The site on this target, an HTH AraC/XylS-type domain-containing protein from Pseudoalteromonas, posed a problem of mixed chemistry. Its largely helical surface combined hydrocarbon side chains (L4, F70, L73, P74, F105) with charged and polar ones (R77, Q78, Y112, S115), so a binder had to cover the former without stranding the latter. The binder was a 123-residue nanobody, numbered sequentially along its chain, as was the target. Nothing here was made or assayed; all structures and outcomes were computed predictions.

Target sequence: MLSLFKGVDSAAVLFIAKVDKVLNCLYSDASLSVSQLAKKVALSERQLHRKLTSVAAVTPNEYIRQYRLFQSLPMLRQGSSISQVSHEVGFNSPAYFSACFKKQFSMTPKQYVQSTSDTEG

Starting nanobody: QVQLQESGGGLVQAGSSLRLACAATGSLSFIDNIGWYRQAPGKQRGMVAIITSNGNTTYADSVKGRFTISRDNAKNTVYLQMNSLKPEDTATYYCHADVFLLKGTGWQLRQYWGQGTQVTVSS

A model of the two together, with the target as the first chain:
């Protein structure tokens, strides 16, 4: 679903689509490993790392984390607690989730939810 | 930059229907999590419905079965069909969206709000 790689060739788009399809099924499992992801997309860990770095400029672990953080956004808007959302998207700790969220989006989950009065560019 | 333009509000009698539209315009690369929120006088702004780019939808309990959110990807427009309107649905309805820009290895997240459209339901 993250077809954000404008101008990328069709092989790279198909690769990202394959990775995203696997993550859609597995992202909520906190025990998901890079090894498991690589196996599901029929690559070695080294091949997966190389391809994700080439296409998306991230390591496999970073891609998994980003995917989980993106999934959290509509869940937060529904009014689920930060703790509940963190676990539903596969983080082991709400504190770590919030730190990663802030690093990724430059705002905390609380700020994201409360943005009805604060989002001016 | 992105602009969200709402339309379709008005004054109607209870039991009537209205269809709100939110048109997104701009040159930004990725928009998602488009939704409708409403705020009645003296109350906090609350989520009404959200639709994601892959078509998943979420509704507030108070509108389930009466309201339907849908998206026309070709027009970058999101609709809220509001049926069986009640006086309790009276509010200013706002469109909101997430917009993502890739910056280095991270995503810059920006949020946009429309100006709001008034829906008034009389008994």
């Amino acid at each position: 679903m993250l077809s954000l790689f404008k101008g990328v060739d069709s092989a790279a788009v198909l690769f990202i689509a394959k990775v995203d399809k696997v993550l859609n099924c597995l992202y909520s499992d906190a025990s998901l490993s890079v090894s498991q992801l690589a196996k599901k997309v029929a690559l070695s860990e080294r091949q997966l790392h190389r391809k994700l770095t080439s296409v998306a400029a991230v390591t496999p672990n970073e891609y998994i984390r980003q995917y989980r953080l993106f999934q959290s956004l509509p869940m937060l808007r529904q009014g689920s607690s930060i703790s509940q959302v963190s676990h539903e998207v596969g983080f082991n700790s709400p504190a770590y989730f919030s730190a990663c969220f802030k690093k990724q989006f430059s705002m905390t989950p609380k700020q994201y939810v409360q943005s009805t009065s604060d989002t001016e560019g | 930059q992105v602009q969200l333009q709402e339309s379709g509000g008005g004054l109607v009698q209870a039991g009537s229907s209205l269809r709100l539209a939110c048109a997104a315009t701009g040159s930004l690369s990725f928009i998602d999590n488009i939704g409708w929120y409403r705020q009645a006088p003296g109350k906090q702004r609350g989520m009404v419905a959200i639709i994601t780019s892959n078509g998943n939808t979420t509704y507030a309990d108070s509108v389930k079965g009466r309201f339907t959110i849908s998206r026309d990807n070709a027009k970058n427009t999101v609709y809220l069909q509001m049926n069986s309107l009640k006086p309790e649905d009276t509010a200013t309805y706002y469109c909101h969206a997430d917009v993502f820009l890739l910056k280095g290895t991270g995503w810059q997240l920006r949020q946009y709000w429309g100006q709001g459209t008034q829906v008034t339901v009389s008994s």

The first variant was F30S/F100Y. In the starting design, F30 of CDR1 rested on the target's L4, and F100 of CDR3 lay against its F70, L73 and F105. The variant ranked lower than the start. The nanobody shifted, S30 only grazed the target's S3, and Y100 reached L4 and F70 but left L73 and F105. Both mutations made nonpolar contacts more polar, which may have outweighed new contacts elsewhere, including a salt bridge from binder D98 to target R77.

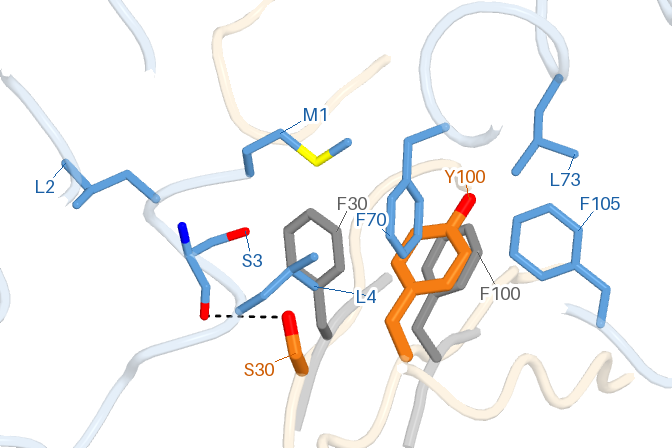
F30S/F100Y near target L4, F70, L73 and F105, with old side chains in gray, new ones in orange and target residues in blue. Dashes in these pictures mark polar contacts in a single prediction; the text counts only contacts that most of the models share.

N33I/D98I changed a CDR1 asparagine that just brushed the target's L73, P74 and Y112, and a CDR3 aspartate that lay against Y112 and hydrogen-bonded to it. It ranked far worse than the start. No reliable binding pose emerged. Isoleucine cannot form that side-chain hydrogen bond, a plausible cost, although either mutation could have been responsible.

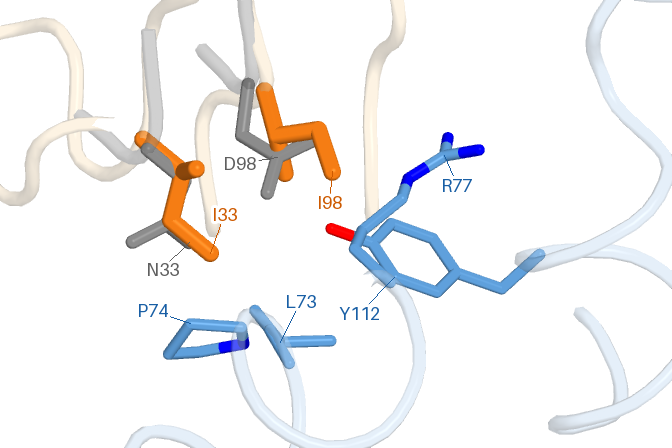
N33I/D98I laid onto the earlier pose, beside target L73, P74, R77 and Y112.

Next came H96Y/L109E, both in CDR3. H96 had hydrogen-bonded to the target's R77, while L109 sat among its L73, F105, M107 and Y112. This pair underperformed the start in silico. The nanobody adopted another pose, in which neither new residue kept a consistent contact. Burying glutamate among nonpolar side chains was probably costly, and the bond to R77 was lost as well.

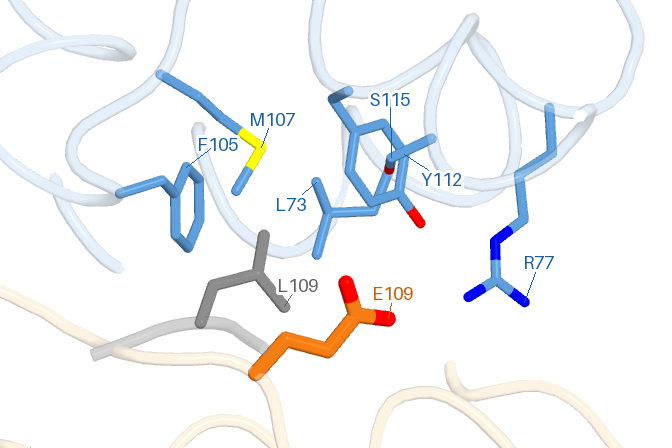
L109E with target L73, F105, M107 and Y112.

W107P replaced the CDR3 tryptophan that covered the target's L4 and F70. The variant ranked far lower than the start, and no trustworthy pose was found. Proline offers little of the indole's broad surface, lacks a backbone NH and restricts the chain, so it may have spoiled both the contact and the shape of the loop.

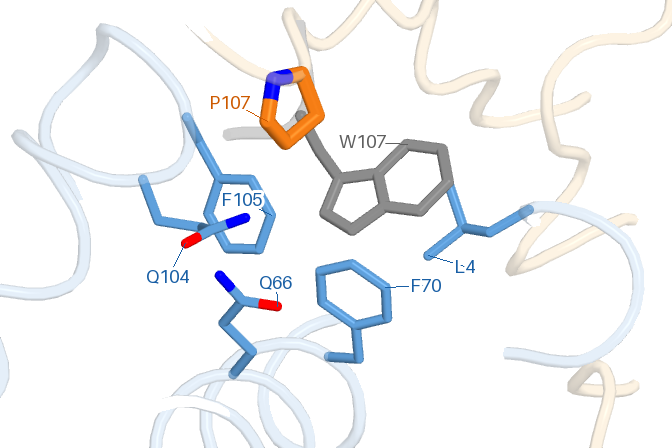
W107P with target L4, F70, Q104 and F105.

N33D/W107Y altered the same tryptophan over L4 and F70, along with the asparagine at the edge of the target's L73, P74 and Y112. It underperformed the start by a wide margin in silico. The complex could not be placed with confidence. A smaller, more polar ring might have covered the patch poorly, or a new charge at 33 might have been unwelcome; the pair did not separate these explanations.

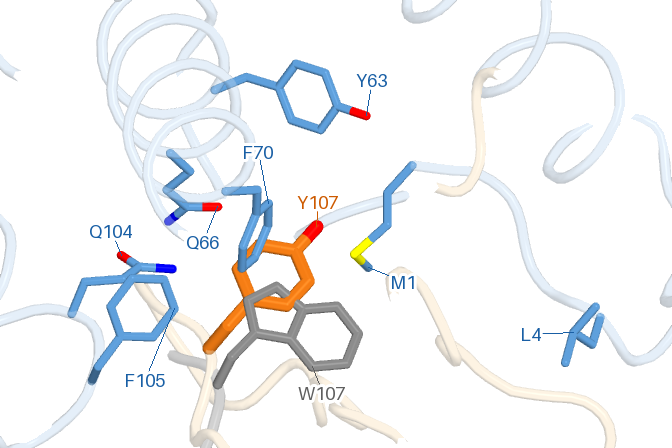
W107Y with target L4, Q66, F70, Q104 and F105.

L102R changed a CDR3 leucine that had no lasting contact with the target. It outperformed the start in silico and became the current lead. R102 hydrogen-bonded to the backbone of the target's A56. Arginine's length and hydrogen-bond donors suit an exposed backbone carbonyl, so the gain probably came from adding an interaction where there was none to give up.

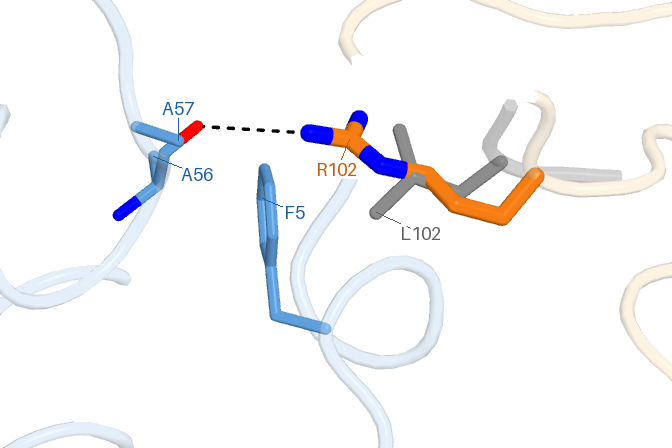
L102R near target F5, A56 and A57.

On that background, L28R/S29F altered two CDR1 residues, neither of which touched the target consistently. The variant ranked far worse than the current lead. R28 found no partner, F29 only skimmed the target's L4, and the binder's W107 lost its hold on L4. That loss may have mattered, but these small contact changes did not readily explain so large a drop.

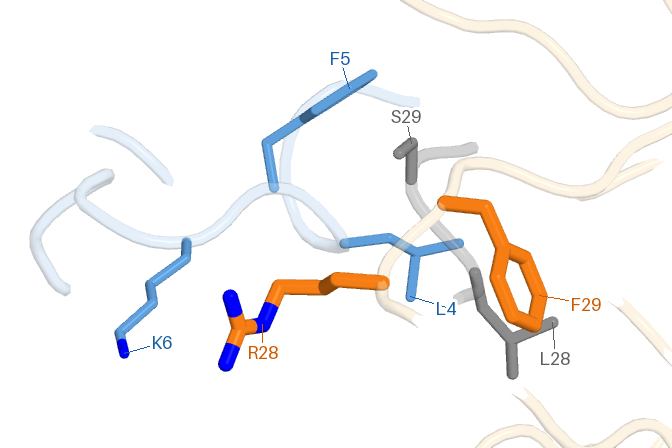
L28R/S29F near target L4, F5 and K6, with the old binder laid onto the new pose.

L109D changed only the CDR3 leucine lodged among the target's L73, F105, M107 and Y112. It ranked far lower than the current lead and gave no dependable pose. Aspartate would have to shed water to sit against those uncharged side chains. Together with the earlier glutamate variant, this suggested that the position needed a nonpolar residue.

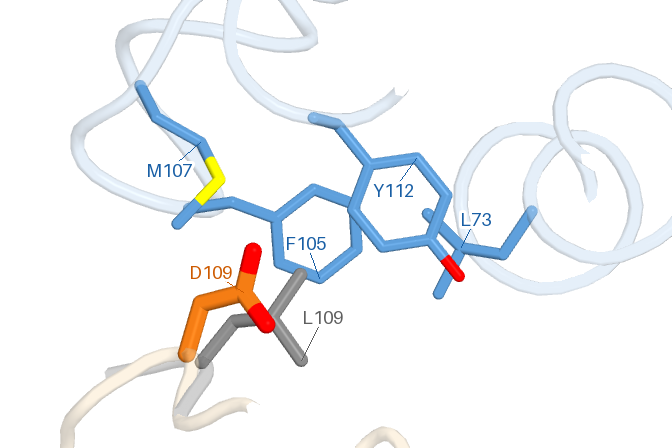
L109D laid onto the earlier pose, among target L73, F105, M107 and Y112.

In H96E/F100M, the mutations fell on the histidine bonded to the target's R77 and the phenylalanine against its F70, L73 and F105. The result ranked far worse than the current lead. E96 nevertheless formed a salt bridge with R77, and M100 touched L4, F70 and F105, though not L73. Flexible methionine may have filled the space less well than a ring, but the contacts alone did not account for the size of the decline.

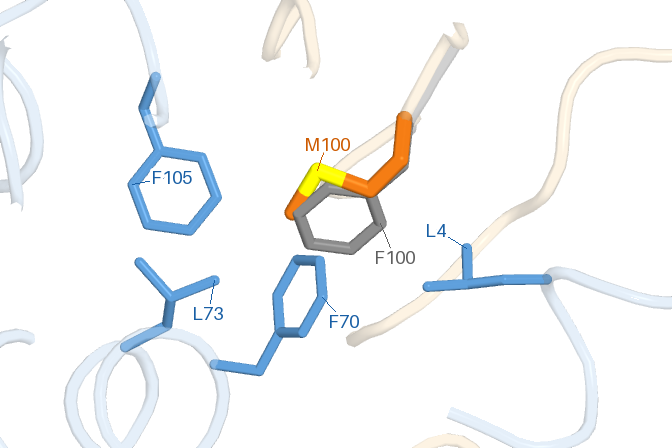
F100M with target L4, F70, L73 and F105.

D98L replaced the CDR3 aspartate that leaned on and hydrogen-bonded to the target's Y112. In silico, it underperformed the current lead. The nanobody bound in a different orientation, with L98 barely reaching the target's T116. Leucine is similar in size to aspartate but cannot accept a hydrogen bond, so the polar link to Y112 had probably helped to fix the pose.

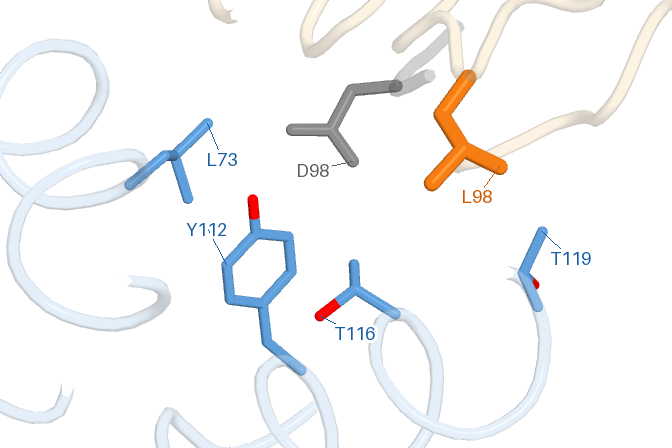
D98L with target L73, Y112, T116 and T119.

F30Y/D98L combined that substitution at the Y112 contact with a change to F30, which in the current lead lay on the target's S3 and L4. This variant ranked far lower than the lead. The pose again differed: Y30 lay against the target's M1 and F70, and L98 grazed T116 and T119. The drop was larger than with D98L alone, suggesting that tyrosine at 30 added a cost in this setting.

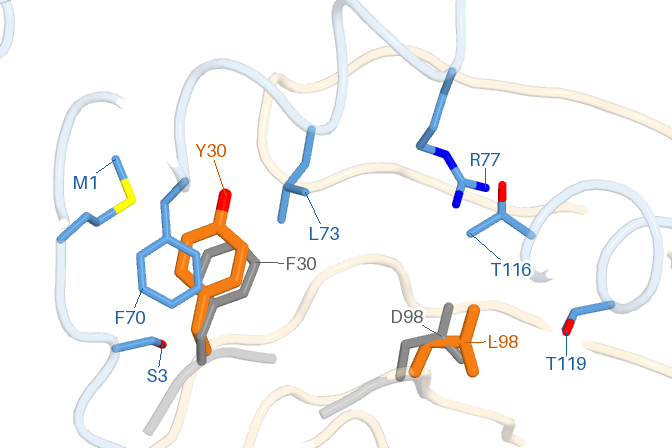
F30Y/D98L with target M1, S3, F70, T116 and T119, the old binder laid onto the new pose.

L28R/D98E changed a CDR1 leucine with no regular partner and the aspartate bonded to the target's Y112. It ranked higher than the current lead and replaced it, with L102R retained. R28 made no stable contact, whereas E98 kept both interactions with Y112 and added a salt bridge to the target's R77. Glutamate's extra methylene plausibly let one carboxylate serve both partners, although D98E was never tried alone.

The pose also shifted. Binder F30 traded target L4 for L2, binder D32 gained a hydrogen bond to S3, and binder T58 reached P74. Hydrogen bonds from binder H96 to R77 and from the backbone of binder T105 to Q66 were lost.

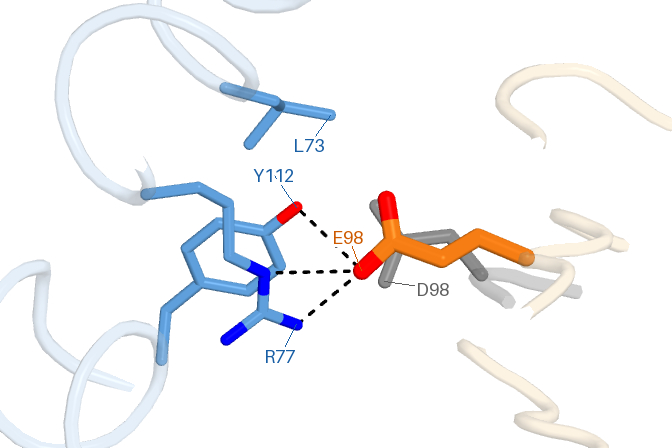
D98E with target L73, R77 and Y112.

S29L/T58V changed a CDR1 serine that lightly touched the target's K6 and a CDR2 threonine resting on its P74 and Q78. The variant ranked about level with the current lead, which was kept. L29 still only brushed K6, V58 preserved both contacts, and the binder's T52 settled against P74. Valine has nearly the shape of threonine, so shape seemed to matter more than the hydroxyl at 58.

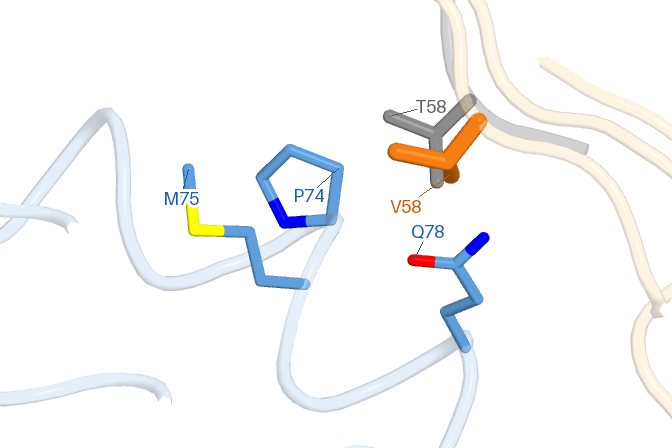
T58V with target P74, M75 and Q78.

S29F alone replaced the serine at the fringe of the target's K6. The ranking was essentially unchanged, and the current lead stood. F29 made no persistent contact, consistent with a peripheral position. Since this variant also carried R28, the earlier drop with L28R/S29F apparently depended on the background, which then had aspartate at 98.

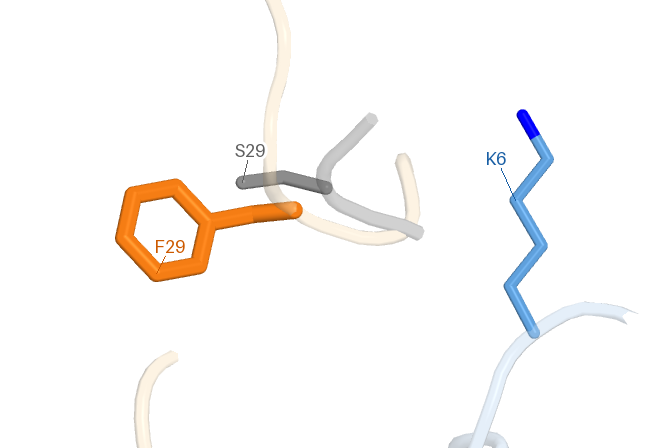
S29F beside target K6.

F30Y/I50R changed F30, now against the target's L2 and S3, and the CDR2 isoleucine lying on its P74 and R77. It ranked worse than the current lead. In a rearranged complex, Y30 again met the target's M1 and F70, while R50 formed a salt bridge with its D118. Arginine would have been poorly suited to a spot beside R77, but tyrosine at 30 had accompanied a changed pose before, so either could have contributed.

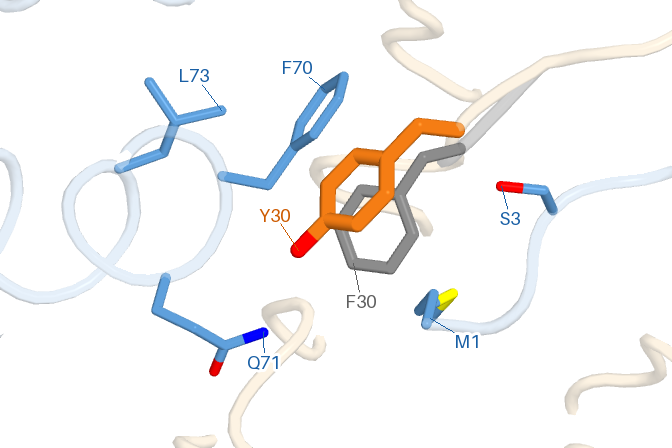
F30Y with target M1, S3, F70, Q71 and L73, the old binder laid onto the new pose.

F30I swapped the CDR1 ring on the target's L2 and S3 for a branched aliphatic side chain. It ranked roughly the same as the current lead and was not carried forward. I30 kept both contacts, which suggested that nonpolar bulk was enough there and an aromatic ring was optional.

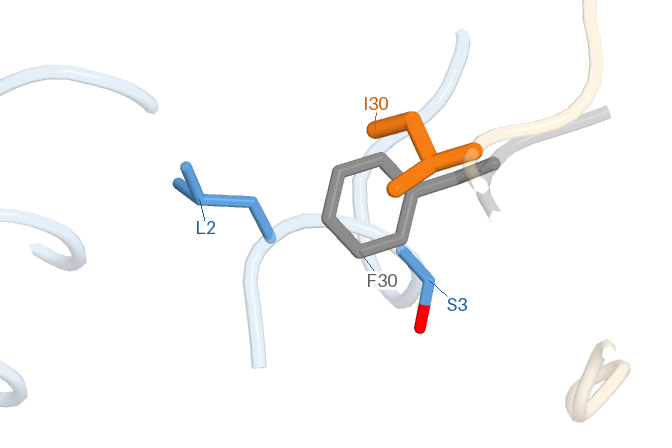
F30I with target L2 and S3.

The best design overall was L28R/D98E/L102R. It ranked far better than the starting nanobody, and its interface was predicted with confidence.

Final nanobody: QVQLQESGGGLVQAGSSLRLACAATGSRSFIDNIGWYRQAPGKQRGMVAIITSNGNTTYADSVKGRFTISRDNAKNTVYLQMNSLKPEDTATYYCHAEVFLRKGTGWQLRQYWGQGTQVTVSS

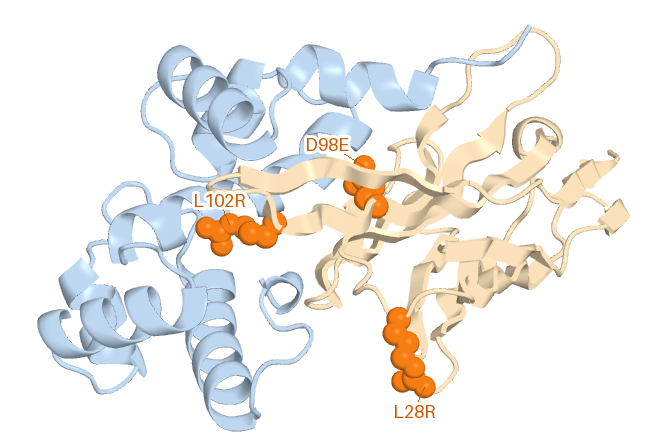
The whole final complex, with the target in pale blue, the binder in pale orange and the side chains that differ from the start as orange spheres.

The predictions favored a nonpolar CDR3 core: binder F100 on target F70, L73 and F105, W107 on L4, F70, Q104 and F105, and L109 on M107 and Y112. Beside it, they favored a carboxylate at binder position 98, with the glutamate of the best design reaching both R77 and Y112, and an arginine at 102 bonding to the A56 backbone. Around the rim, phenylalanine or isoleucine suited binder position 30, threonine or valine suited 58, and 29 was permissive in the final background. Binder I50 covered P74 and R77, while Y37 and Q111 hydrogen-bonded to R77 and S115.

The clearest things to avoid were an acid at 109, proline at 107 and a nonpolar replacement at 98. Serine or tyrosine at 30, arginine at 50, tyrosine at 107 and the changes tried at 33, 96 and 100 also appeared only in lower-ranking variants, though always alongside another mutation. A new salt bridge did not by itself ensure stronger predicted binding; the designs that rose added polar contacts while keeping the nonpolar core in place.